Mutating a minibinder against an AA1-like domain-containing protein from Cucurbitariaceae

Target sequence: MHSSIFTAFIGLVATSLALPTASPSALPTTTNFTVRAFYASLAAPDAPVAYQQQSWADFIIDDGDYNTLCTVMSKPNEALYSTYKYYPCEKEDSDPDVSFSFRISKNFRELEVKKTWNSNGTYLTGFATQETHWKEGESGNVTVSEYGKLYQRFGMWNFEITRLIG

Starting binder sequence: SKEKALELIEMLEEDARKFAKRYRKRYPEVFEGFTDEDVYEVALEYLVELRQKGIVPPMAELAEEYRKRKQ

A model of the two together, with the target as the first chain:
């Protein structure tokens, strides 16, 4: 029998964290961030050509140390979401060891943000996910117009990293 | 209120600096001939309109209206 308790612990550590140097108590200052100025537009399929019929999402990540711009624009008539691709956010010039990227899940149900940072010489990668709660109509967060559908989030949208790999 | 509107504008000014660089890259023909400050002002107006009206105006229309006001 080659799967030992030791192998299981190594597997768990490898999948969850590189954690001897980045304990959960060391992470609270780096594991929470907010998303603000979040806007996503799903272009109308019959929008005038002058509007280019492209979907986009724009937002800023505020993690206390950085205000990172995250954007994506689709090709014309393509979906904004992806089940496999993370879109890189712009990097902070002053800290090359921190980066953000994001993914919008199928049917725009979730926003997932990936953060990579250096903790005591070890690069950690964390994932934070929020449900969009896409809702049209008077009480919803989606506005329909001649340009398409606009999803907006006006308040600070808190994200917490709940998965680590390292 | 006037106080809340001023707080919104102040908060969006920093965000507009980041978005302005991206909008110039995203819409290079729209912003041809614009200074960085002009692009910033258009970006700020765009973000304010999104927050207040929930409308997604075409960037080209906002930039042209700005150009007319400056001239």
């Amino acid at each position: 029998m080659h799967s030992s308790i030791f192998t299981a612990f190594i597997g768990l550590v490898a999948t969850s964290l590189a954690l001897p140097t980045a304990s959960p108590s060391a992470l609270p200052t780096t594991t929470n961030f907010t998303v603000r100025a979040f806007y996503a537009s799903l272009a109308a399929p019959d929008a005038p050509v002058a509007y280019q019929q492209q979907s986009w999402a724009d937002f800023i990540i505020d993690d206390g140390d950085y205000n990172t711009l995250c954007t994506v624009m689709s090709k014309p008539n393509e979906a904004l979401y992806s089940t496999y691709k993370y879109y890189p956010c712009e990097k902070e010039d002053s800290d090359p060891d921190v980066s953000f990227s994001f993914r919008i899940s199928k049917n725009f149900r979730e926003l997932e943000v990936k953060k990579t940072w250096n903790s005591n010489g070890t690069y950690l990668t964390g994932f934070a996910t929020q449900e969009t709660h896409w809702k049209e109509g008077e009480s919803g967060n989606v506005t329909v117009s001649e340009y398409g559908k606009l999803y907006q989030r006006f308040g600070m949208w808190n994200f917490e990293i709940t998965r680590l790999i390292g | 209120s006037k106080e809340k509107a001023l707080e919104l504008i102040e908060m969006l000014e920093e965000d507009a600096r980041k978005f302005a660089k991206r909008y110039r890259k995203r819409y290079p023909e729209v912003f041809e001939g614009f200074t960085d400050e002009d692009v910033y002002e258009v970006a700020l107006e765009y973000l304010v309109e999104l927050r207040q009206k929930g409308i997604v105006p075409p960037m080209a229309e906002l930039a042209e209206e700005y150009r007319k006001r400056k001239q």

All structures and binding changes here come from a computational model that assesses predicted interfaces, and none has been measured.

The first variant changes the binder's R to Q at position 22 and P to T at position 58. R22, in helix 2, packs against target L69 and T71 and hydrogen-bonds to T71, while P58, in a loop, rests on target Y51 and Y147. The variant is a better predicted binder and becomes the current lead. Q22 keeps the packing without the hydrogen bond, T58 touches only Y51, and binder F19 loses target F59. The pose shifts, which may matter more than these losses, but neither mutation can be credited alone.

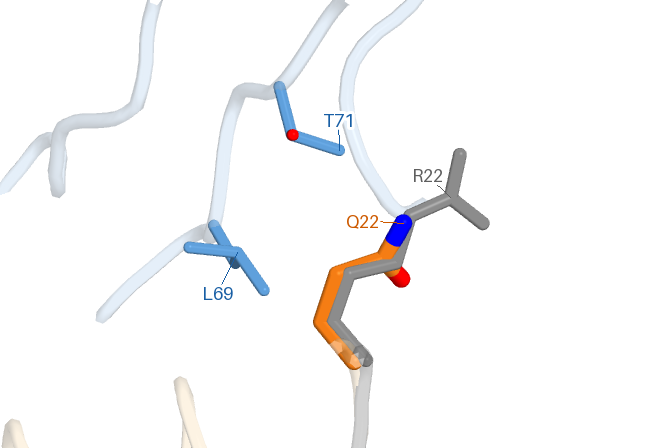
R to Q at position 22 near target L69 and T71, with the old binder laid onto the new pose, the old side chain gray, the new one orange and target residues blue. These views use one predicted model apiece and draw its polar contacts as dashes; the text follows the consensus of the predictions, so the two can differ.

Next comes Q to E at position 52, where the binder's helix 3 glutamine packs on target L12. Predicted binding is weaker, and the lead stays. The model cannot place this variant reliably, so its contacts are unknown. A charge held against a leucine may be costly.

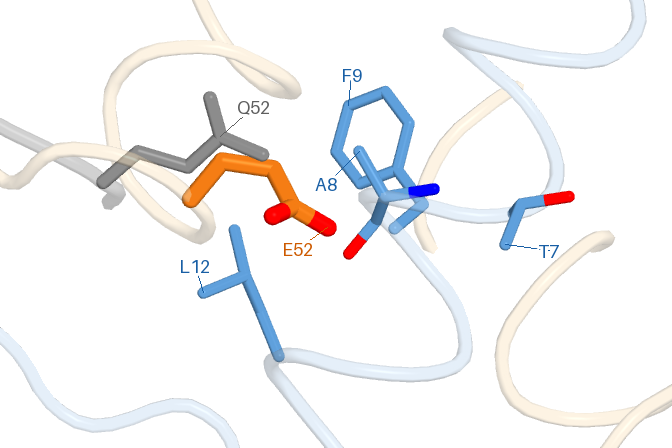
Q to E at position 52, overlaid on the lead's pose near target F9 and L12.

Two helix 3 mutations follow, Y to H at position 46 and R to K at position 51. Binder Y46 grazes target W56, and R51 packs on target F154. The calculation disfavors the pair and gives no dependable pose. Lysine keeps the charge but lacks arginine's flat guanidinium group, which suits aromatic rings, though the histidine could equally be responsible.

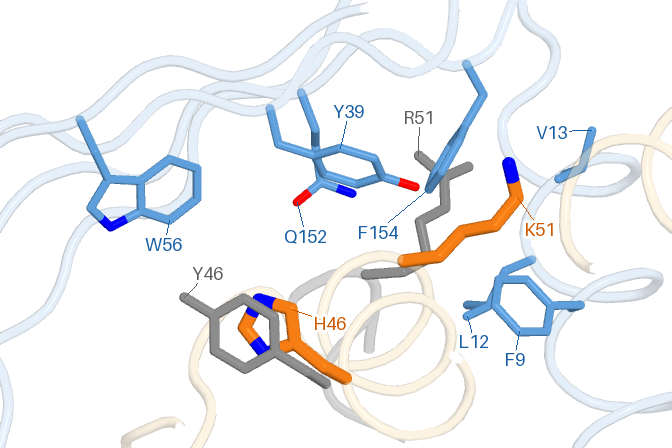
Y to H at position 46 and R to K at position 51, overlaid on the lead's pose near target W56 and F154.

Another variant combines F to K at position 19 with V to P at position 56. Binder F19, in helix 2, sits against target A37, D58, I60 and L69, and the loop residue V56 packs on target W56. This is a poorer predicted binder, with an uncertain placement. Both mutations alter hydrophobic contacts, so either could account for the loss.

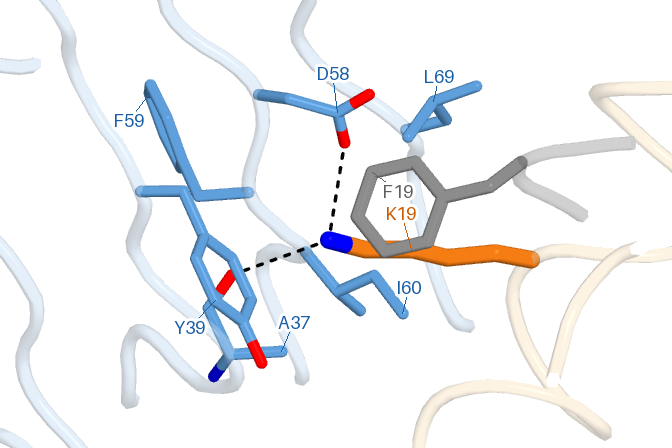
F to K at position 19, with target A37, D58, I60 and L69.

The binder then receives I to E at position 9 and E to L at position 14. I9, in helix 1, packs on target I10, and E14, in helix 2, hydrogen-bonds to target N67. The variant is predicted to bind worse, and its pose is unresolved. Plausibly each new side chain mismatches its partner, since glutamate is a poor neighbor for isoleucine and a leucine side chain cannot hydrogen-bond.

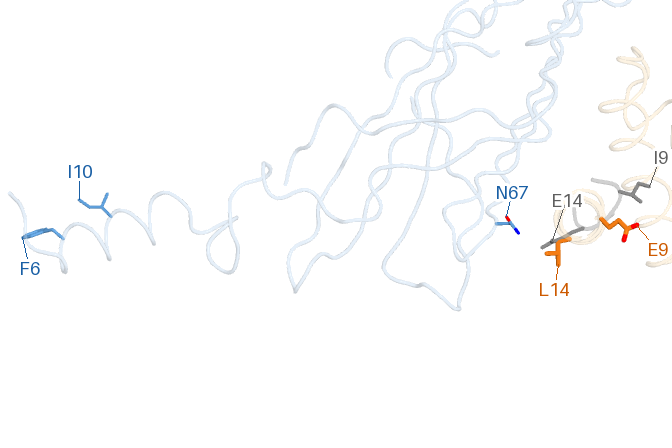
I to E at position 9 and E to L at position 14, with target F6, I10 and N67.

In helix 3, L to V at position 44 is paired with R to Y at position 51. Binder L44 has no consistent contact with the target, whereas R51 lies against target F154. Predicted binding is much weaker, and no trustworthy pose emerges. Tyrosine may fit poorly where a flexible arginine sat, or valine, a weaker helix former, may unsettle the binder itself.

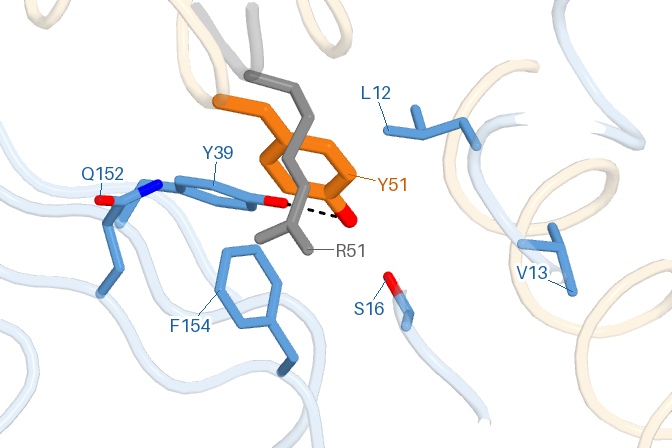
R to Y at position 51, with target Y39, Q152 and F154.

A single mutation, L to F at position 50, alters a helix 3 residue nestled against target Y39, W56 and L150. The result is a poorer predicted binder that the model cannot dock with confidence. Both side chains are hydrophobic, so shape is the likely issue: a rigid ring may not fit where leucine does.

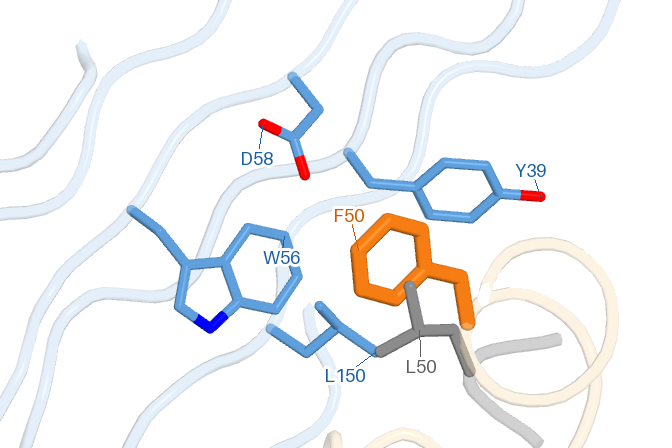
L to F at position 50, with target Y39, W56 and L150.

The next variant carries E to I at position 41 and I to A at position 55. Binder E41, in helix 3, brushes target H2 and I5, and the loop residue I55 brushes target Y147. Predicted binding is essentially unchanged, so the lead is retained. I41 has no lasting target contact, A55 lightly touches target T143 and L150, and binder G54 gains a backbone hydrogen bond to T143. Both positions look peripheral, although opposing effects could be cancelling.

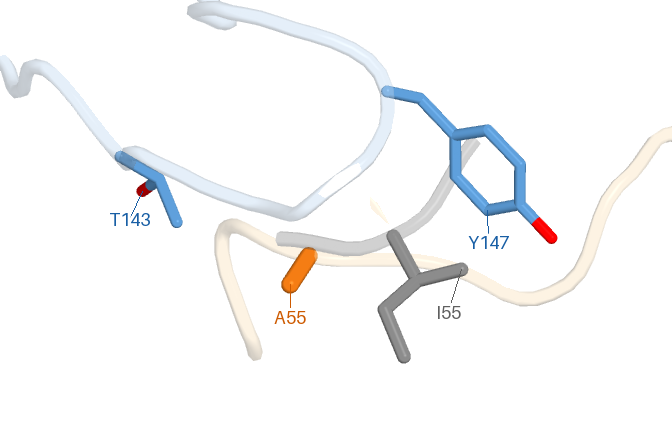
I to A at position 55, with target T143 and Y147.

F to L at position 19 is then combined with I to F at position 55. Binder F19 covers target A37, D58, I60 and L69, while I55 only skims target Y147. The calculation strongly disfavors this variant and leaves its pose in doubt. Leucine may cover that patch less fully than a ring, or phenylalanine may crowd the loop.

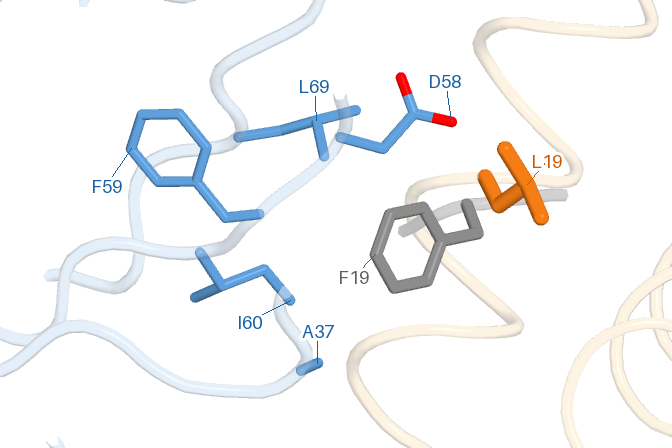
F to L at position 19, overlaid on the lead's pose near target A37, D58, I60 and L69.

E to Q at position 61 removes a charge from a helix 4 residue that makes no regular contact with the target. The variant is predicted to bind much worse, with no reliable placement. The contacts do not explain why.

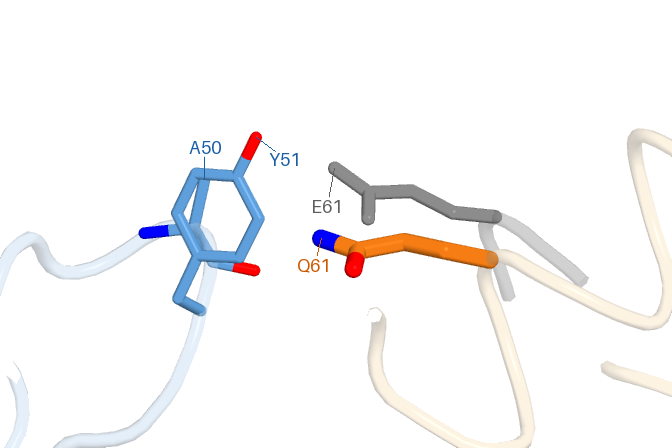
E to Q at position 61, overlaid on the lead's pose near target A50 and Y51.

Two rings enter together, through Q to F at position 52 and I to F at position 55. Binder Q52 packs on target L12, and I55 just reaches target Y147. This is a much poorer predicted binder, again without a settled pose. Both variants containing F55 fare badly, which suggests that bulk is unwelcome in this loop, but neither isolates it.

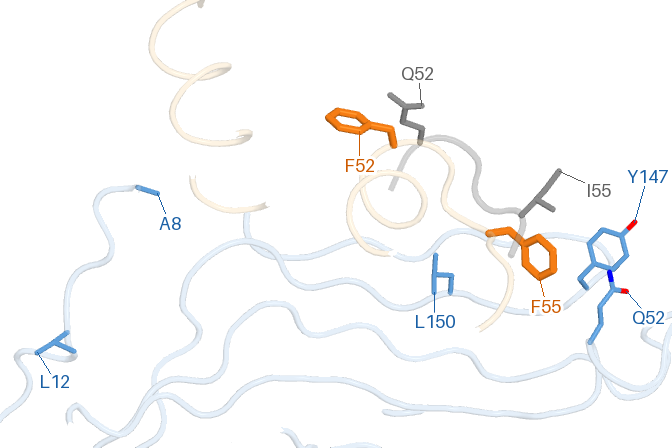
Q to F at position 52 and I to F at position 55, with target L12, Y147 and L150.

The following variant has E to K at position 29 and Q to D at position 52. Binder E29 lies in a loop with no persistent target contact, and Q52 leans on target L12. Predicted binding is stronger, and this becomes the current lead. Neither new residue holds a contact with the target, so the packing on L12 is evidently dispensable here. The shorter aspartate might avoid the leucine where glutamate could not, but the gain could also come from K29.

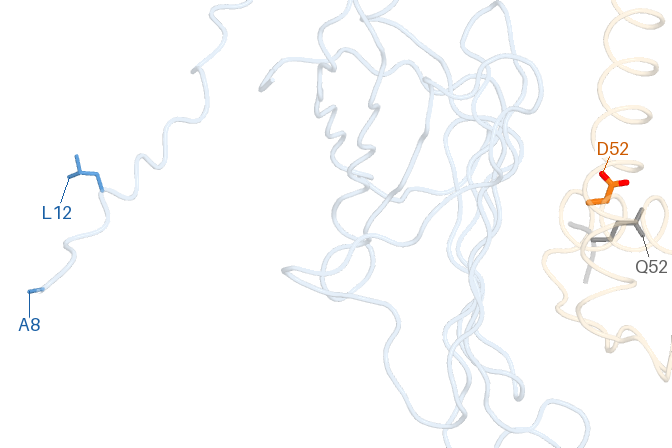
Q to D at position 52, with target A8 and L12.

P to D at position 57 changes a binder loop residue that does not steadily touch the target. The calculation disfavors it, and the proline stays. D57 finds no partner either, and the neighboring V56 loses its packing on target L150. Proline's restricted backbone may help hold that valine in place.

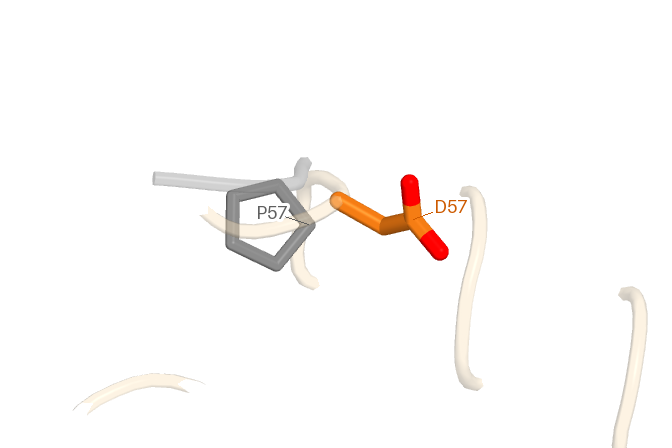
P to D at position 57, with the old binder laid onto the new pose and no target residue close enough to draw.

L to P at position 12 affects the binder loop leading into helix 2, where the leucine has no stable target contact. This variant is predicted to bind much better and takes over as the current lead. P12 only grazes target R36, but binder D15 now packs on and hydrogen-bonds to target N67, while binder M11 leaves target R36 and M156. The benefit is probably indirect, with proline shaping the loop so that helix 2 sits more favorably.

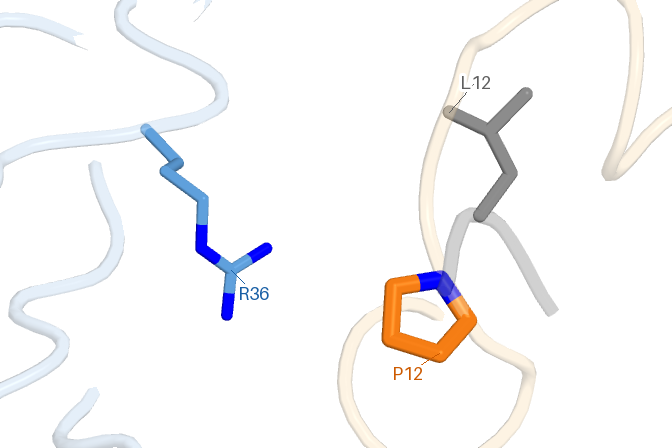
L to P at position 12, with target R36.

F to K at position 19 now appears on its own, replacing the ring that packs on target A37, D58, I60 and L69. Predicted binding is much weaker, so F19 remains. K19 forms a salt bridge with target D58, hydrogen-bonds to the A37 backbone and packs on A37 and Y39, but no longer covers I60 or L69. Elsewhere, binder E14 gains a hydrogen bond to target N67 and K18 reaches target I60, while D15 loses its hold on N67. The new polar bonds apparently cannot repay the lost hydrophobic packing.

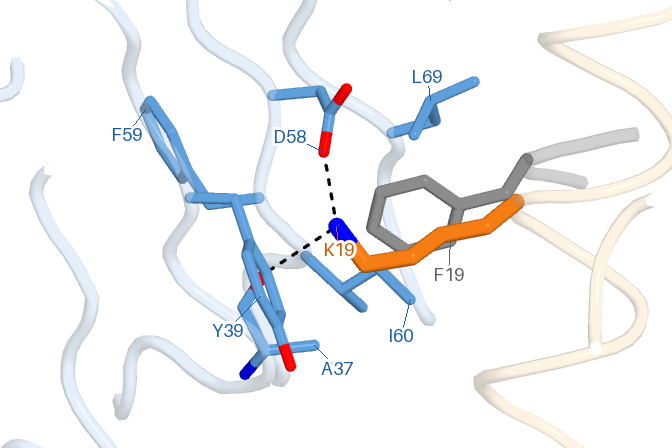
F to K at position 19, with target A37, Y39, D58, I60 and L69.

R to E at position 51 reverses the charge of a helix 3 residue that, in the current lead, packs on target Y39 and F154. The variant is a much poorer predicted binder and is dropped. E51 hydrogen-bonds to target Q152 and still touches F154 but loses Y39. Binder K18 gains packing on target I60, and D15 stops packing on N67. Arginine's long, flat-tipped side chain probably suits the two rings best, consistent with the losses in the variants containing lysine or tyrosine here.

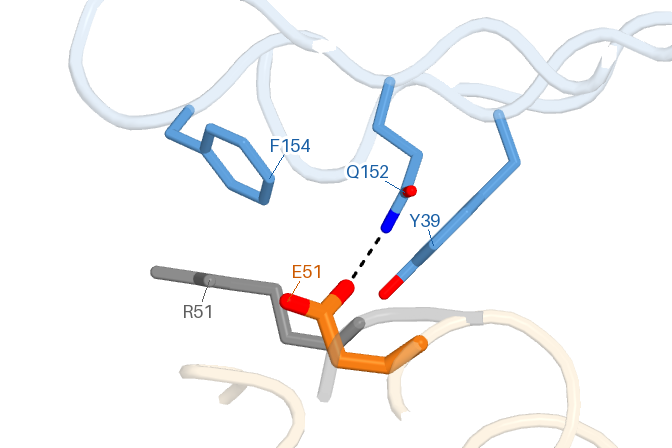
R to E at position 51, with target Y39, Q152 and F154.

The best design overall carries P12, Q22, K29, D52 and T58. It is a much better predicted binder than the start, and its interface is modelled with confidence.

Final binder sequence: SKEKALELIEMPEEDARKFAKQYRKRYPKVFEGFTDEDVYEVALEYLVELRDKGIVPTMAELAEEYRKRKQ

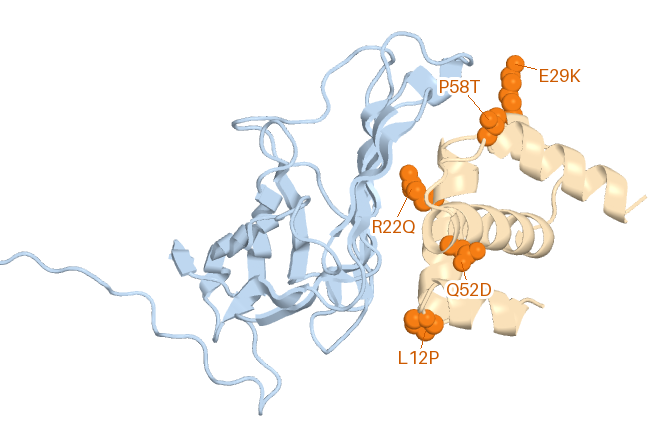
The whole final complex, with the target pale blue, the binder pale orange and side chains that differ from the start as orange spheres.

Against this target, the predictions favor a hydrophobic center on the target's strands, made by binder helices 2 and 3. They favor phenylalanine at position 19 over target A37, D58, I60 and L69, leucine at 50 against target Y39, W56 and L150, and arginine at 51 against target Y39 and F154. Binder V56 adds packing on L150, and Q22 on L69 and T71.

Around this center, the modelled interface uses complementary charges, though these were not tested individually. Binder D15 pairs with target R36, K18 with E92, K25 with E90 and R26 with D58, while D15 and K18 also hydrogen-bond to target N67.

Away from the main contacts, the predictions favor proline at binder positions 12 and 57 and glutamate at 61. They disfavor lysine at 19, phenylalanine at 50, glutamate at 51 or 52 and, less certainly, a bulky ring at 55. Above all, they argue against trading the central packing for extra polar bonds.